Designing a minibinder against a DUF192 protein

A phenylalanine on a helix of the target, a DUF192 domain-containing protein from Methanosarcinaceae, stands out at this binding site. The starting design, an 88-residue minibinder, surrounds its ring with helix and strand side chains.

Target sequence: MILKSNGNTVASDVEFATTFFSQSKGLMFKKNVPNDYALVFVFDKPIKTSVHMLFVRFPIDVLFLDDSKRIIKATTLKPWLGTSSSEKIVKYIIEMKQHKISEHGLVEGEQLFFDVP

Starting binder: MKIKEVVELSKEEAKEFAEELSEYLGVEIEPEIIDLNKSLYNSDNYRPYFAPPSFDEDGNFVLDIYIVDEDGNPVTLFRFIERPKKNQ

Predicted structure:
Amino acid sequence: MILKSNGNTVASDVEFATTFFSQSKGLMFKKNVPNDYALVFVFDKPIKTSVHMLFVRFPIDVLFLDDSKRIIKATTLKPWLGTSSSEKIVKYIIEMKQHKISEHGLVEGEQLFFDVP
Amino acid sequence: MKIKEVVELSKEEAKEFAEELSEYLGVEIEPEIIDLNKSLYNSDNYRPYFAPPSFDEDGNFVLDIYIVDEDGNPVTLFRFIERPKKNQ
């Protein structure tokens, strides 16, 4: 479950990408994901990185989070051709279906709450 | 975690990915795990990148996953390649 500080639920069906291949694959080959789904990338150490949309067939909302789980960048990527760089070191990336940023009013500087397994 | 350990832990997932890619493309894809230079064994820089999909000189589909070493050189860790067919 991913929460805002006010207790609002951003996502209730959370998967964690903690392995080399799960992080490489992301949402590749999927037709869609449910509105309450999120994929959370967990890096061993904070890194600068980018997100690609190779074989990703639908638009997604992407959040880059620092070590404190604070949003440092929020963006929407188009299928196949979208790309975004973190520009700063990040500890987490969250991928969700399109419109989650606007639906929940997610902004840079906001801290999110979730338990990493 | 070090690149050598990452490669070993990823072998089964590489096979699963090749199966998914085969189904998606409609051709048989074989995973190759590239033998690492020993100078990379202890590197902790294992952030993966996909190379652009390509075709080899025989027309087979190729998709590589690589890391960037300390000198800035790409090093392929996994290659997903279309299995050549014998039709002669």

That residue is target Phe21, and the site continues across Phe20 and loops bearing Met28, Phe29, Lys45, Leu54 and Phe55. All structures and binding changes here come from computation, and none has been checked by experiment. Each mutant alters the current lead, initially the starting binder, and is compared with it.

Mutant 1. F50L changes a ring on binder strand 2 that lies against target Ser24, Met28, His52 and Leu54. The calculation is essentially indifferent, so Phe50 stays. Leucine reaches the same residues, suggesting that an aliphatic side chain can also cover this patch.

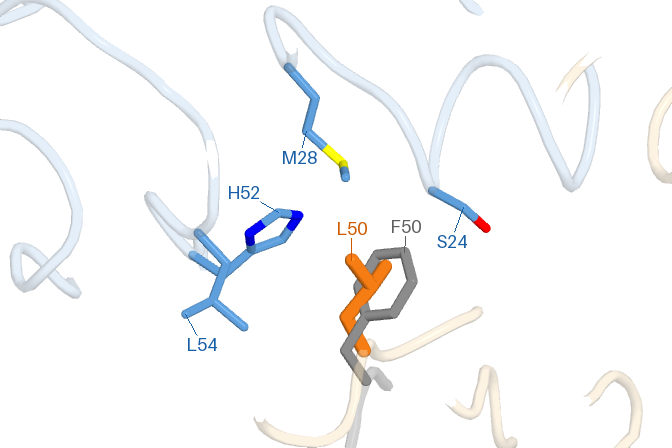
F50L, with the old side chain in gray, the new one in orange, and target Ser24, Met28, His52 and Leu54 in blue. Here and below, any dashes link polar atoms that lie close in one sampled model; only those that persist from model to model count as bonds in the text.

Mutant 2. F17M+L77W alters binder Phe17, which meets target Phe21, Lys25, Met28 and Phe29 from helix 1, and Leu77, which meets target Phe20 from strand 5. The pair is expected to hurt badly. No reliable binding geometry emerges, and neither the lost ring nor the added bulk can be blamed alone.

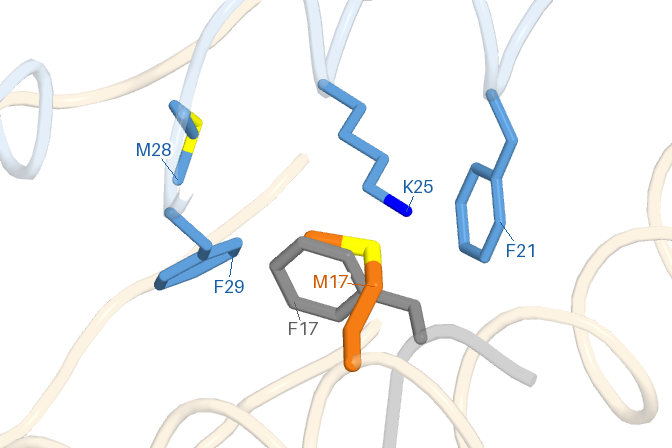
F17M beside target Phe21, Lys25, Met28 and Phe29.

Mutant 3. L63Y enlarges a strand 4 leucine that only grazes target Leu54 and Phe55. The calculation disfavors it and cannot place the binder with confidence. There may be too little room for a polar-tipped ring.

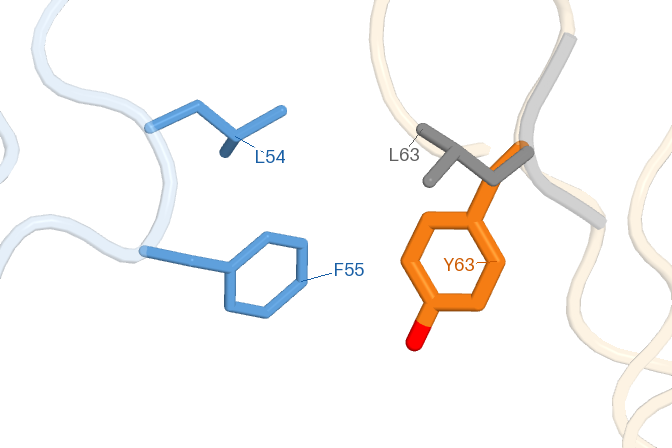
L63Y overlaid on the earlier design's pose, near target Leu54 and Phe55.

Mutant 4. F78K replaces a strand 5 ring resting on target Phe20 and Phe21. It is strongly disfavored by the calculation. The new contacts are uncertain, but burying a charge against these nonpolar rings would probably be costly.

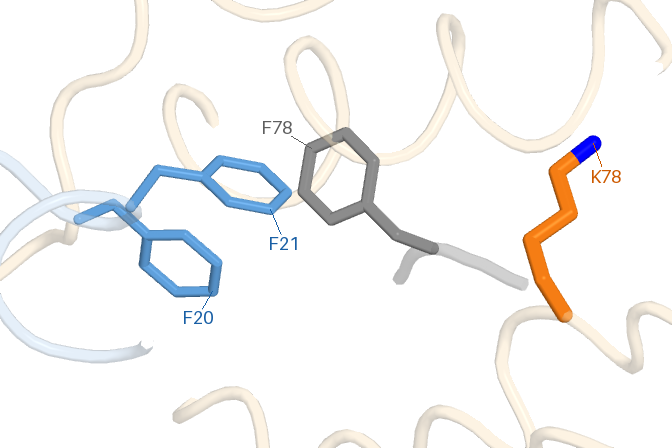
F78K overlaid on the earlier design's pose, near target Phe20 and Phe21.

Mutant 5. Y24Q+P48L changes binder Tyr24 in helix 1, which touches target Phe29, Phe55, Arg57 and Trp80, and Pro48 in strand 2, which touches target Phe20 and Ser24. Together they are expected to hurt greatly. The complex is poorly defined; lost aromatic surface, lost proline rigidity or both could be responsible.

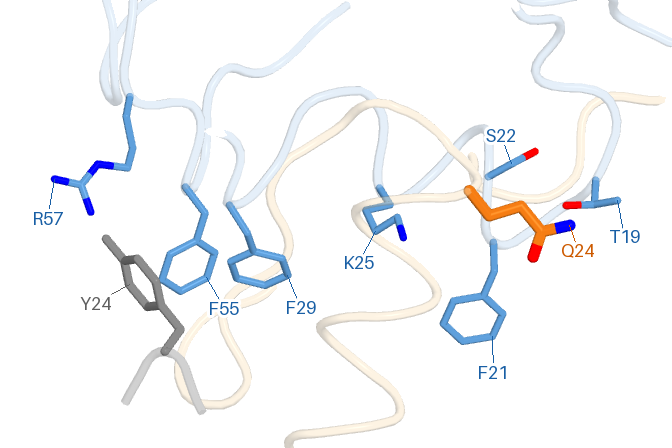
Y24Q overlaid on the earlier design's pose, with target residues including Phe29, Phe55 and Arg57.

Mutant 6. L21V shortens a helix 1 side chain lying against target Phe29 and Phe55. The calculation heavily disfavors this and finds no dependable arrangement. Valine's shorter reach and poorer fit to helices are both plausible causes.

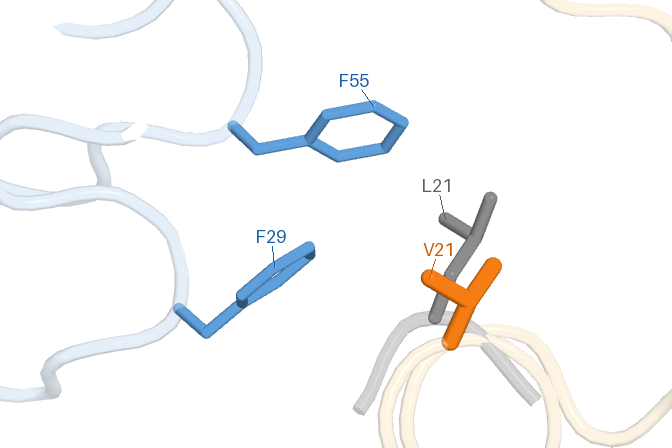
L21V overlaid on the earlier design's pose, near target Phe29 and Phe55.

Mutant 7. F78A trims the binder ring on target Phe20 and Phe21 to a methyl group. This is expected to hurt. The binder's placement is uncertain, but a penalty without any added charge suggests that the ring's packing itself matters.

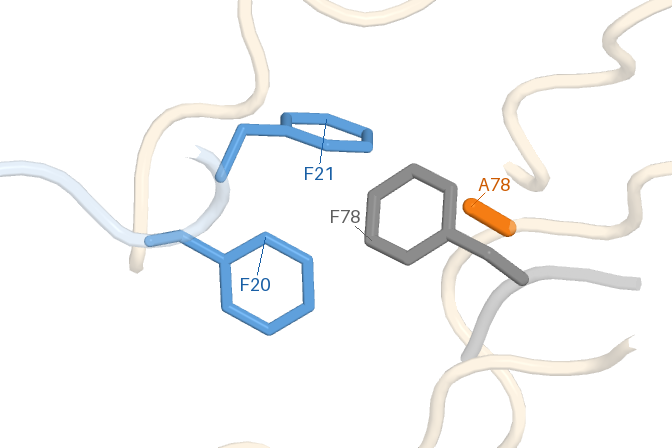
F78A beside target Phe20 and Phe21.

Mutant 8. F80A removes another strand 5 ring, which contacts target Phe21. It is sharply disfavored by the calculation, leaving the starting design as the current lead. No trustworthy pose results; Phe80 may both enclose the target ring and support the binder's fold.

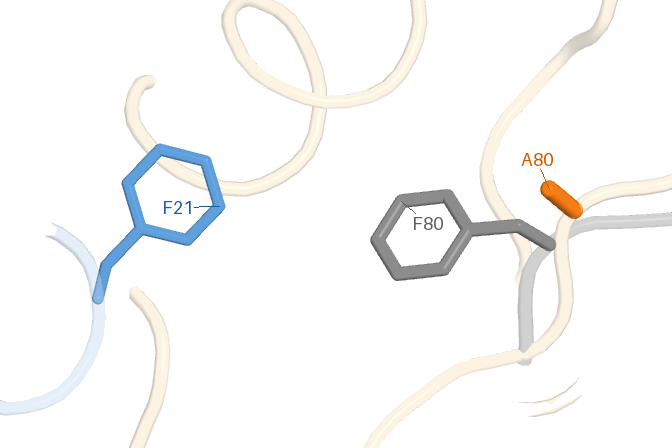
F80A beside target Phe21.

Mutant 9. F50W enlarges the binder ring facing target Ser24, Met28, His52 and Leu54. The mutation is expected to help, and this mutant becomes the current lead. Tryptophan keeps those neighbors and adds hydrogen bonds to target His52 and the Ser24 backbone. Its indole NH, which phenylalanine lacks, probably suits this partly polar patch.

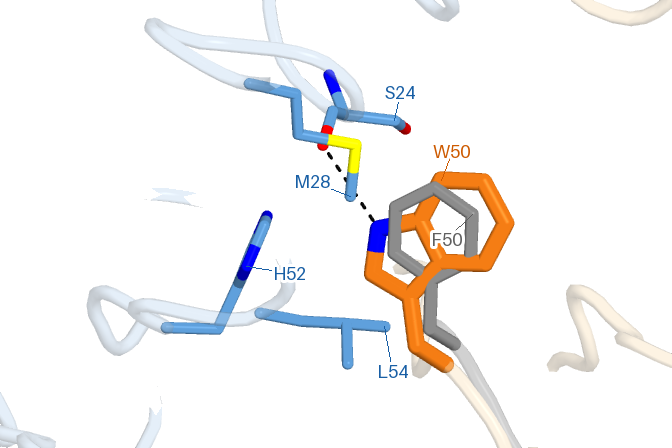
F50W among target Ser24, Met28, His52 and Leu54.

Mutant 10. N45V changes a binder loop residue with no lasting target contact. The calculation strongly favors it, and it joins Trp50 in the current lead. Valine makes no steady contact either, but binder Tyr46 and Ile67 now meet target Phe20, and binder Asp44 settles against target Lys45. Hydrogen bonds to target Asp44 and Ser50 are lost. The benefit may be indirect, with the branched side chain restricting the loop's shape.

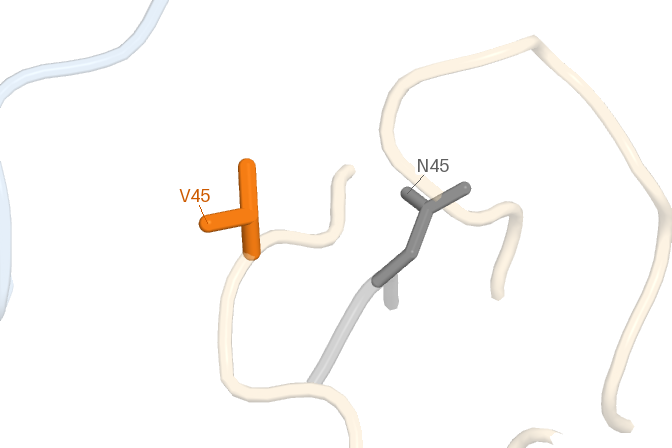
N45V, with no target residue close enough to be drawn.

Mutant 11. W50L replaces the indole that hydrogen-bonds to target Ser24 and His52 and touches Met28 and Leu54. Here leucine is expected to hurt considerably. It loses both bonds and the Leu54 contact, while binder Asp44 loses its salt bridge to target Lys45. Since leucine matches phenylalanine in mutant 1, the cost may combine tryptophan's lost advantage with a shift in the loop.

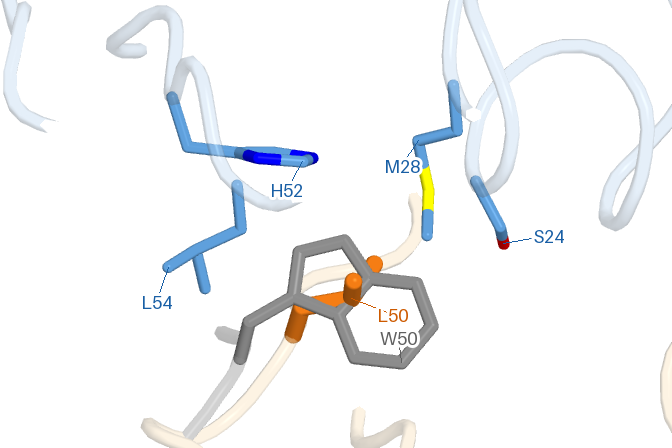
W50L among target Ser24, Met28, His52 and Leu54.

Mutant 12. Y24F removes the hydroxyl from a binder ring now touching target Phe29, Phe55 and Arg57. The calculation disfavors it by a wide margin. The ring keeps these partners and adds Trp80, although contacts elsewhere with target Thr19, Phe20 and Lys45 drop away. The local contacts do not explain the preference for tyrosine.

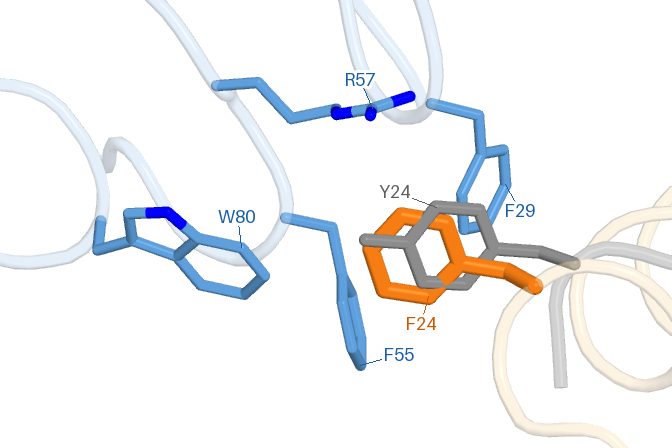
Y24F beside target Phe29, Phe55, Arg57 and Trp80.

Mutant 13. F78I substitutes a branched aliphatic group for the binder ring on target Phe20 and Phe21. The swap is expected to hurt. Isoleucine reaches only Phe21, which in turn loses contact with binder Ser10 and Ile65. Taken with lysine and alanine, this suggests that the position needs a ring's breadth as well as hydrophobicity.

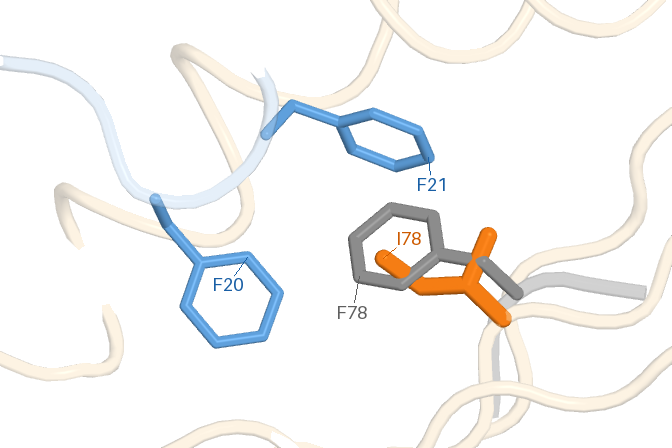
F78I beside target Phe20 and Phe21.

Mutant 14. L9E+W50L changes a helix 1 leucine lacking steady target contact, along with the tryptophan on target Ser24, Met28, His52 and Leu54. The calculation favors the pair, and both enter the current lead. Glu9 merely brushes target Thr19, Leu50 touches its patch lightly, and binder Tyr46 regains its hydrogen bond to target Asp44. Only L9E separates this from mutant 11, so glutamate earns the credit in this background, though its slight contact hardly explains why.

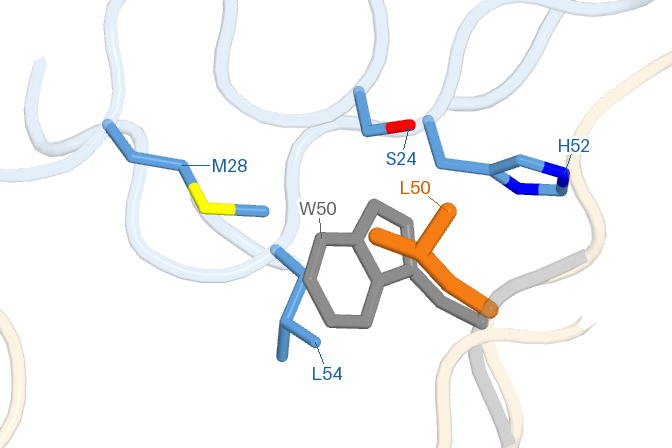
W50L beside target Ser24, Met28, His52 and Leu54.

Mutant 15. A14R lengthens a small helix 1 residue sitting against target Phe21. Arginine is expected to hurt severely. It still touches Phe21, but binder Glu13 no longer packs against target Thr19, and the salt bridge to target Lys45 disappears. Its bulk may push the binder out of position.

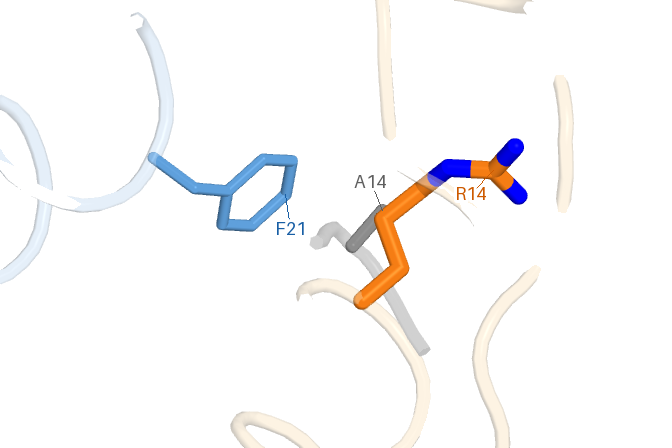
A14R beside target Phe21.

Mutant 16. E9T replaces the binder glutamate that skims target Thr19. This is disfavored by the calculation. Threonine, like the original leucine, makes no persistent contact, so glutamate's charge or reach may be what counts.

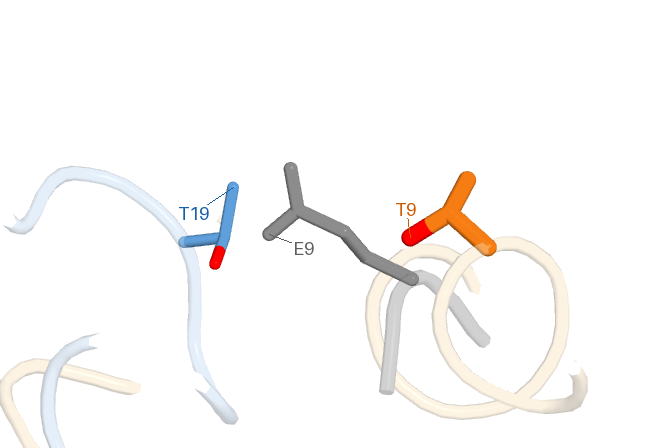
E9T near target Thr19.

Mutant 17. V45D+Y46F alters the binder loop, where Val45 now grazes target Lys45 and Ile47, and Tyr46 touches target Phe20 and hydrogen-bonds to target Asp44. The combination is expected to hurt. Asp45 forms a salt bridge with target Lys45, but Phe46 loses the hydrogen bond and most of its contact with Phe20. Either mutation could be responsible; a new salt bridge does not guarantee a gain.

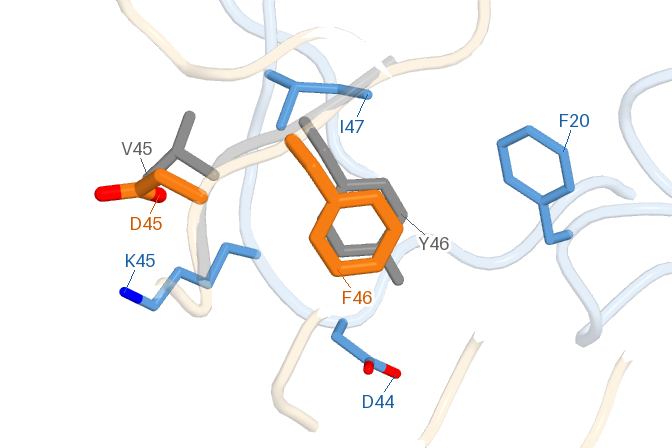
V45D+Y46F near target Phe20, Asp44, Lys45 and Ile47.

The best design is mutant 14, which carries L9E+N45V+F50L relative to the start and is strongly favored over it by the calculation.

Final binder: MKIKEVVEESKEEAKEFAEELSEYLGVEIEPEIIDLNKSLYNSDVYRPYLAPPSFDEDGNFVLDIYIVDEDGNPVTLFRFIERPKKNQ

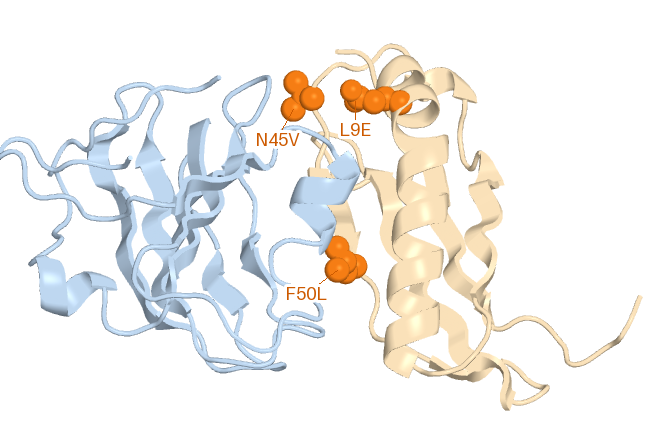
The final complex, with the target in pale blue, the binder in pale orange, and side chains that differ from the start as orange spheres.

The predictions favor a binder that encloses target Phe20 and Phe21, with aromatic rings at binder positions 78 and 80, probably another at 17, and a small residue at 14. Against target Phe29 and Phe55, they prefer binder Leu21 and Tyr24, hydroxyl included. Around this nonpolar center, the final model pairs binder Glu13, Glu20, Asp44 and Tyr46 with target Thr19, Lys25, Lys45 and Asp44, respectively.

Binder Val45 and Glu9 are favored despite little direct contact. At position 50, tryptophan is preferred while Leu9 is present, and leucine does well alongside Glu9; Trp50 with Glu9 is untested. The predictions argue against shrinking the hydrophobic side chains at binder positions 21, 78 and 80, placing long charged residues against target Phe21, or putting tyrosine at binder position 63.